A phenylalanine stood out in the site on the target, a PDZ and LIM domain protein 7-like sequence from Haplorrhini, as a hydrophobic ring among largely polar and charged neighbours. The binder was a 94-residue helical minibinder. All structures were computer models, and every effect on binding was predicted from them rather than measured.

Target: MDSFKVVLEGPAPWGFRLQGGKDFNVPLSISRLTPGGKAAQAGVVVGDWVLSIDGENAGSLTHIEAQNKIRACGERLRLGLSRAQPAQSKPQKVGSGRAPGGGR

Starting binder: PSLEELVFEYLERNGVYVSVELVREVVPVVLRKIEEAGGESLIEIARKVAAEVEELGESEEESEYANDILWSVLYAIKELRRRERGGEEEEEEQ

The predicted pose of the binder on its target:
């Protein structure tokens, strides 16, 4: 629920910058987007955590290792991302939509 | 090892090849921010200096390399600080 995937069609550039990495003990995240770039058009936003790059766990990558994986991609780049949800989970479910089926 | 040696070692270890000139343009900008910060985390410093570092590149590719250098400098600083804090480690010989 807290993760999603984005596929960017090549070739580079992909239109984003990273911050963090294993060498800093801080999760990798999107720090900047190129306006109108591929990542921005795909719905990536600043602050998205990068959980995987081309299916590999990004949590064990240093900053530059992650950049290298991204640079080595050819025709497409797959990112697993996670986005912090605002705390707007006020459970006001009016009409939870329960319809007993009476079918003919 | 000097700051620059660590930076080049880190970049080379990761297969990133950049000009010495670009490294020498980025390093002072990052160091100045570190000195001004006084105690902020390296990640906070990176966030504050990233735009200035990217401006040193005249293209998206150069800006990407400048960003790689930024993170390499931060790594080198982290390693040098770690070594300085443990400067009394020769106790192992006692």
């Amino acid at each position: 629920m807290d993760s999603f995937k984005v596929v960017l069609e090549g070739p580079a550039p992909w239109g984003f910058r990273l911050q963090g990495g294993k060498d800093f003990n801080v999760p990798l995240s999107i720090s900047r987007l190129t306006p109108g770039g591929k990542a921005a058009q795909a719905g990536v936003v600043v602050g998205d955590w990068v959980l995987s790059i081309d299916g590999e766990n990004a949590g064990s990558l240093t900053h530059i290792e992650a950049q290298n994986k991204i640079r080595a991609c050819g025709e497409r780049l797959r990112l697993g991302l996670s986005r912090a949800q605002p705390a707007q989970s006020k459970p006001q479910k009016v009409g939870s939509g329960r319809a007993p089926g009476g079918g003919r | 090892p000097s700051l620059e040696e660590l930076v080049f070692e880190y970049l080379e270890r990761n297969g990133v090849y950049v000009s010495v000139e670009l490294v020498r343009e980025v390093v002072p900008v990052v160091l100045r921010k570190i000195e001004e910060a006084g105690g902020e985390s390296l990640i906070e410093i990176a966030r504050k200096v990233a735009a200035e570092v990217e401006e040193l590149g005249e293209s998206e590719e150069e800006s990407e390399y400048a960003n790689d250098i930024l993170w390499s400098v931060l790594y080198a600083i982290k390693e040098l600080r770690r070594r300085e804090r443990g400067g009394e480690e020769e106790e192992e010989e006692q």

At the start, the binder's I43 on helix 3 and W71, L74 and K78 on helix 4 gathered around that ring, target F24. Binder E54 paired with target R17 and R32, and binder D68 with target R71.

With A46Y and L75Y reversed in kind, that is, with tyrosine gained through A46Y and given up through Y75L, predicted binding came out stronger than for the starting design. On helix 3, A46 had made no lasting contact, whereas Y46 lay against target Q19 and S31 and hydrogen-bonded to S31. On helix 4, L75 kept the contact with target D23 and added F24. Binder L42 replaced I43 against F24, binder E60 gained a salt bridge to target R17, and binder Y10 lost its contacts. Either mutation could have helped, and both passed into the incumbent.

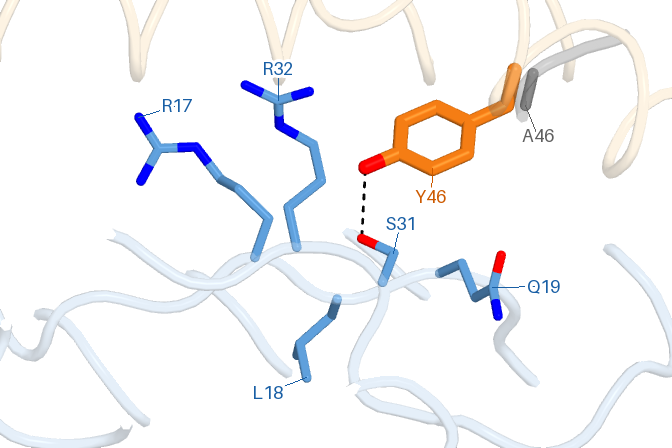
A46Y beside target R17, L18, Q19, S31 and R32, with the old side chain gray, the new one orange and target residues blue. In every panel, a dashed line is a polar contact in that particular model; the text follows the consensus of the predictions, so the two can differ.

Under N14H, I43S and A50Q, the modelled interface became far weaker than the incumbent's. H14 on helix 1 kept the asparagine's contacts and added target E65. On helix 3, however, S43 gave up the packing against target V26, Q50 only grazed the target, and Y46 lost its hold on target S31. A poorer fit along helix 3 seemed the likely cause.

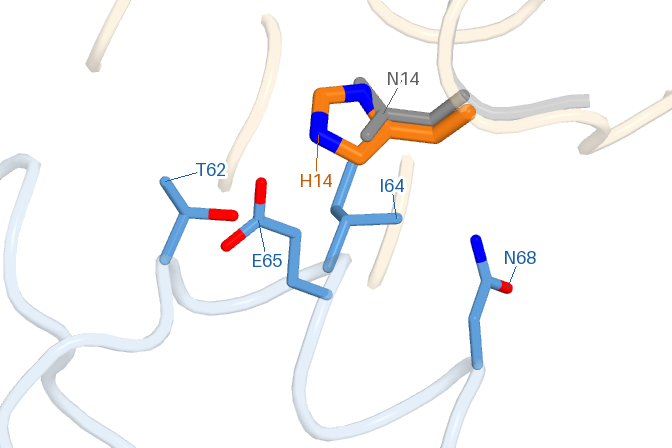
N14H near target T62, I64, E65 and N68.

After V16A and A51Q, the binder was predicted to hold the target more loosely than the incumbent did. Loop residue V16 had brushed target I64, N68 and R71, which alanine no longer did. Position 51 on helix 3 stayed at the fringe of target R32, and binder L42 came off target F24. These small changes did not single out a cause.

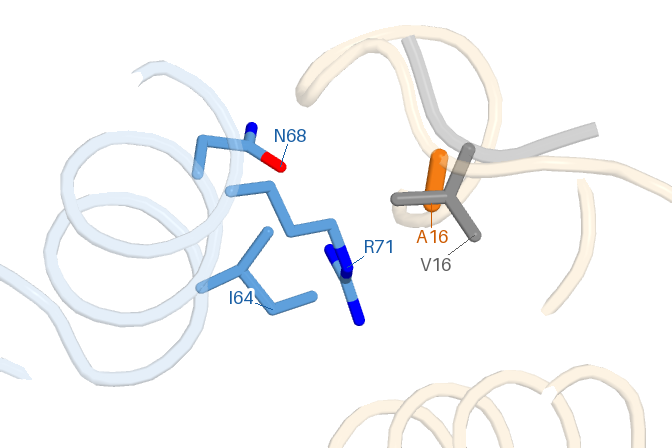
V16A near target I64, N68 and R71.

For the L42I and E60V variant, computed affinity fell relative to the incumbent. I42 still rested on target F24. V60 on helix 4 exchanged the salt bridge to target R17 for a nonpolar contact with target P13, apparently a poor trade, although L42I may have contributed.

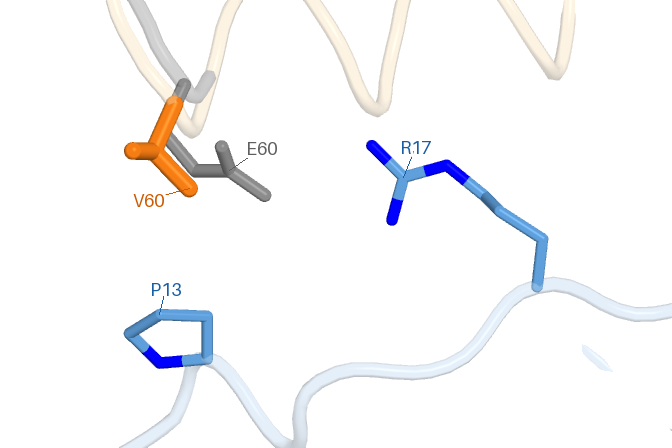
E60V beside target P13 and R17.

The R47K, A51D and W71Y variant was expected to associate far less readily than the incumbent. D51 gained salt bridges to target R17 and R32, but K47 on helix 3 lost the hydrogen bond to target Q19. Y71 still touched target F24 and H63 and bonded to the G20 backbone, yet lacked tryptophan's packing on Q19 and hydrogen bond to H63. Binder Y46 also left target S31, and binder E60 left R17. The new charge pairs seemingly could not cover these losses.

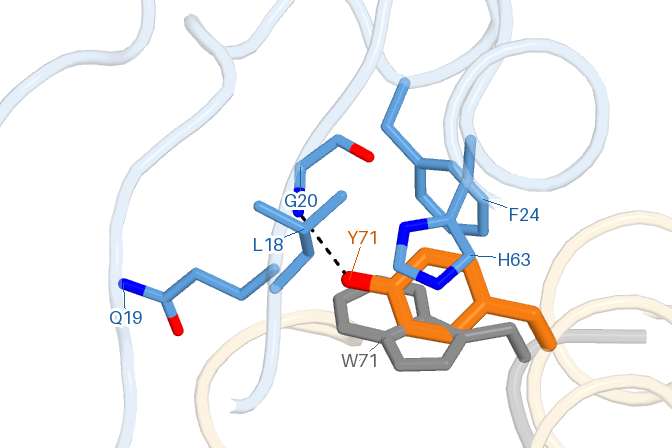
W71Y among target L18, Q19, G20, F24 and H63.

With I43L, R47T and W71Q, predicted binding came out far weaker than for the incumbent. L43 preserved the contact with target V26, but the short T47 made no hydrogen bond to target Q19. Q71 stayed against target F24 and H63 while losing Q19 and the bond to H63, and binder K78 slipped off F24. This again suggested that the broad indole at 71, the long arginine at 47, or both mattered.

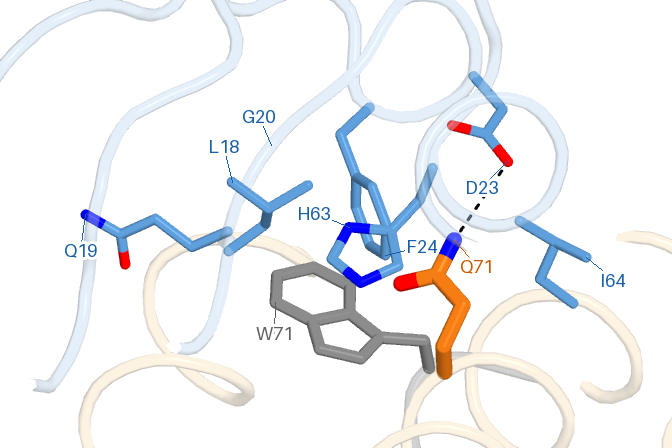
W71Q among target Q19, G20, F24, H63 and their neighbours.

Under E64V alone, the computed interface became weaker. This helix 4 position only skimmed target R17 with either side chain. Elsewhere, binder N14 shifted its hydrogen bonding from target N68 to target R71, binder W71 lost its bond to target H63, and binder L75 left target D23. Valine may have removed a long-range attraction to R17 or, as a poorer helix former, disturbed the seating of helix 4.

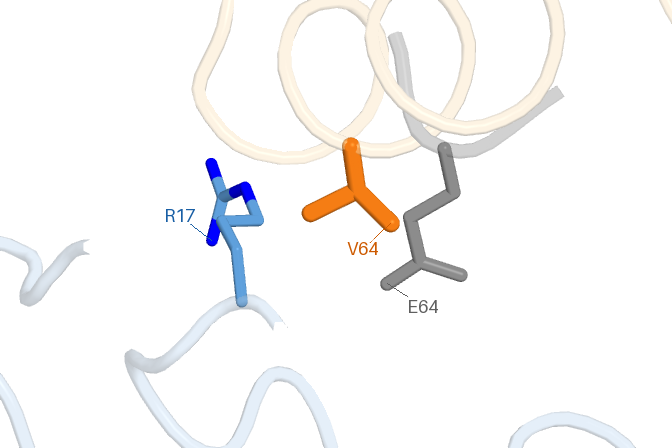
E64V beside target R17.

After A50V, S72L and L75E, the modelled binder held on far more loosely than the incumbent. V50 made no stable contact, while L72 on helix 4 gained packing against target I64. E75 put a negative charge beside target D23, where leucine had covered D23 and F24, and binder K78 also lost F24. Repulsion and lost hydrophobic cover were the most plausible explanation, though L75E was not tested alone.

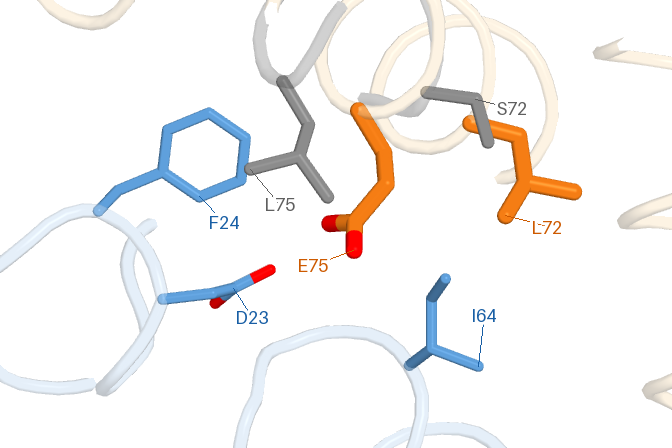
L75E and S72L near target D23, F24 and I64.

For the E64Q and S72P variant, predicted affinity fell far below the incumbent's. Both original residues had been peripheral, near target R17 and I64 respectively. The variant could not be placed reliably on the target, so its contacts were unknown. Proline lacks the backbone NH that a helix uses for hydrogen bonding, and may have distorted helix 4 right next to binder W71.

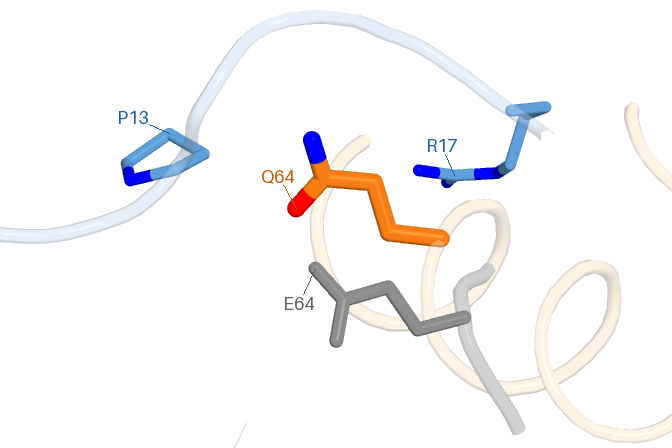
E64Q laid onto the earlier design's pose, near target P13 and R17.

The E60D variant was predicted to associate less readily than the incumbent. Aspartate kept the charge but lost the salt bridge to target R17 and found no other steady partner. Being one methylene shorter, it probably could not reach. The earlier valine had lost the same bridge.

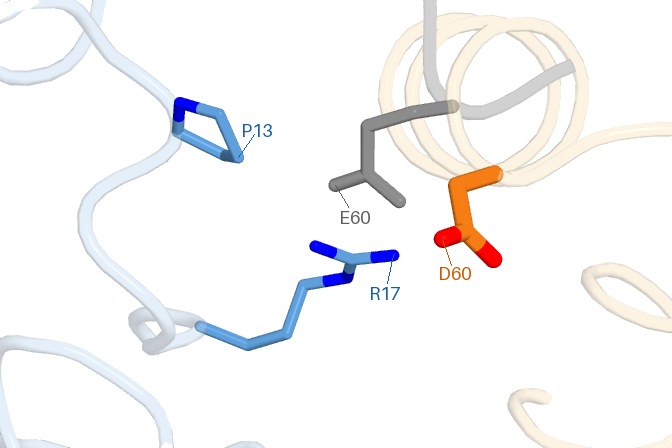
E60D beside target P13 and R17.

With E54D and L74V, computed binding came out far weaker than for the incumbent. E54 had bridged target R17 and R32, and L74 had leaned on target F24. No dependable bound arrangement emerged once both were shortened, so contacts could not show which mutation was responsible.

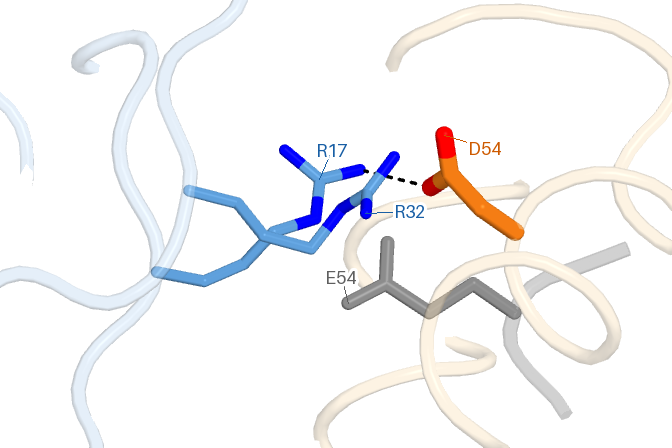
E54D near target R17 and R32.

Under Y46G, the predicted interface became weaker. Glycine removed the packing on target Q19 and S31 and the hydrogen bond to S31. Binder L42 also lost target F24, and binder W71 its bond to target H63. This single mutation supported a contribution from the tyrosine, although glycine's flexibility may also have loosened helix 3.

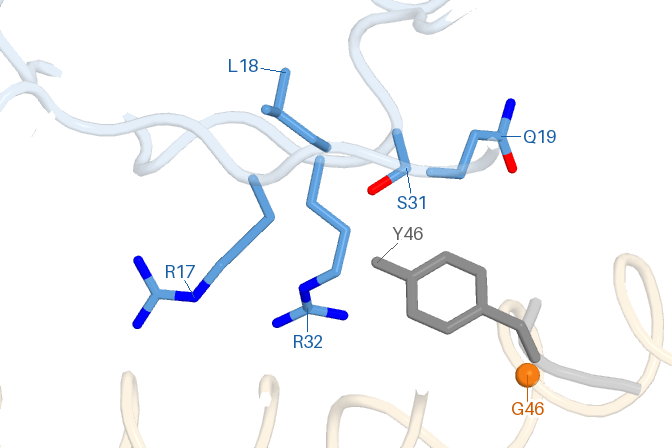
Y46G beside target R17, L18, Q19, S31 and R32.

After E54D alone, the binder was predicted to hold the target more tightly than the incumbent did. D54 kept the salt bridges to target R17 and R32 without glutamate's packing against R17. Perhaps the shorter side chain paid less in lost flexibility to make the same pairs. This variant became the incumbent, and the earlier double mutant's decline now pointed to L74V, alone or in combination with E54D.

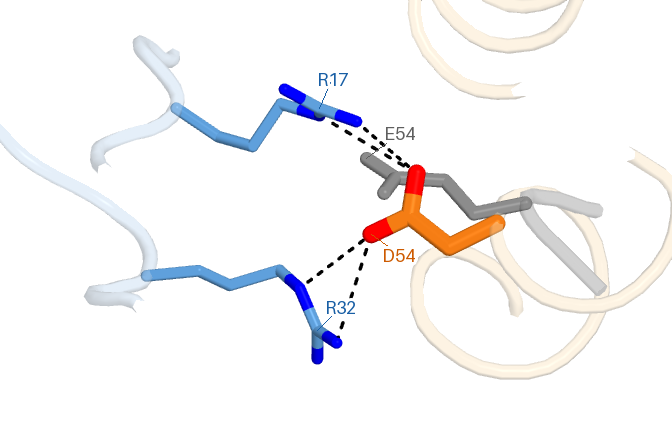
E54D near target R17 and R32.

For the D54T variant, computed affinity fell sharply relative to the new incumbent. Neutral threonine remained just within reach of target R17 and R32 but formed neither salt bridge. Taken with glutamate and aspartate, it implied that negative charge was the main requirement here.

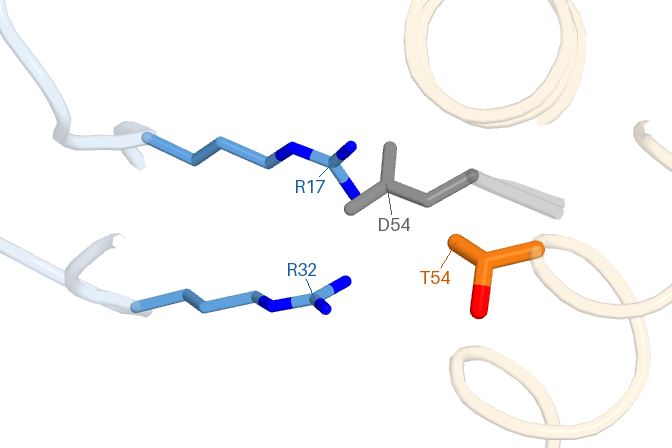
D54T near target R17 and R32.

The N14Y, Y46E and W71Y variant was expected to associate far less readily than the incumbent. Y14 added target E65, as histidine had. E46 hydrogen-bonded to target Q19 but abandoned S31, and Y71 again traded the Q19 packing and H63 hydrogen bond for a bond to the target's G20 backbone. The losses at 46 and 71 echoed earlier variants, but their shares could not be separated.

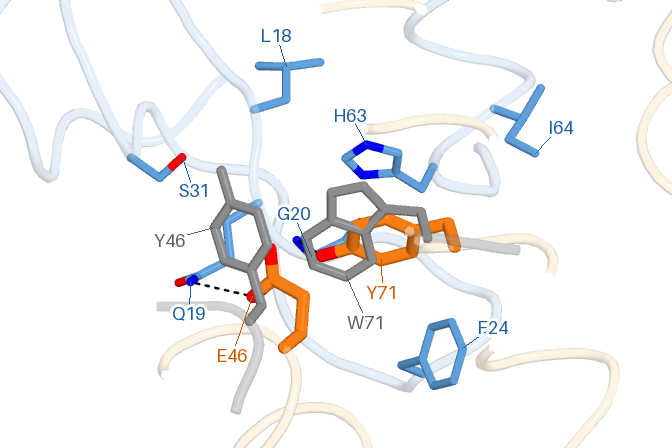
W71Y and Y46E among target Q19, G20, F24, S31, H63 and their neighbours.

With I43M, E61R and E92F, predicted binding came out stronger than for the incumbent. The long, flexible M43 reached both target F24 and V26, where isoleucine had packed only on V26. Position 61 on helix 4 and position 92 in a loop had no persistent target contact before or after. Methionine was thus the likeliest contributor, though it was not isolated, and all three mutations were kept.

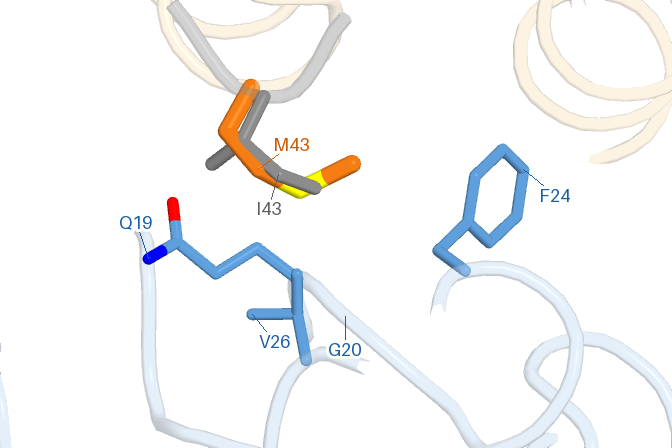
I43M near target Q19, G20, F24 and V26.

That variant was the best overall. It carried I43M, A46Y, E54D, E61R, Y75L and E92F, had a confidently modelled interface, and was predicted to bind far better than the start.

Final binder: PSLEELVFEYLERNGVYVSVELVREVVPVVLRKIEEAGGESLMEIYRKVAAEVDELGESERESEYANDILWSVLLAIKELRRRERGGEEEEFEQ

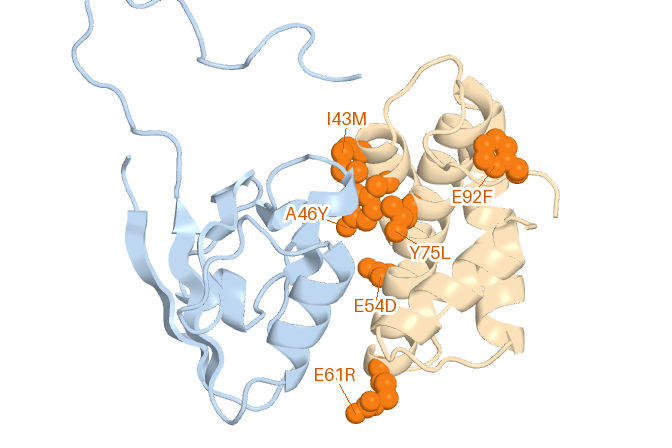
The final complex, with the target pale blue, the binder pale orange and side chains that differ from the start as orange spheres.

The predictions favored a hydrophobic enclosure of target F24, built from binder L42, M43, W71, L74, L75 and the stem of K78. They favored tyrosine at binder position 46 across target Q19 and S31, and an acid at 54, preferably aspartate, between target R17 and R32. Tryptophan at 71, bonded to target H63, and arginine at 47, bonded to Q19, also appeared preferred, though they were only replaced alongside other mutations. Glutamate was the best residue tried at binder positions 60 and 64, even though E60 lay against target P13 in the final model instead of bridging to R17. Binder N14 against target I64 and N68, binder N67 against target R17, and binder D68 paired with target R71 completed the interface.

The changes to avoid, by these predictions, were removing the charge at 54, stripping the side chain from 46 and shortening the acid at 60. Less certainly, they included smaller side chains around target F24, an acid facing target D23 and proline within helix 4.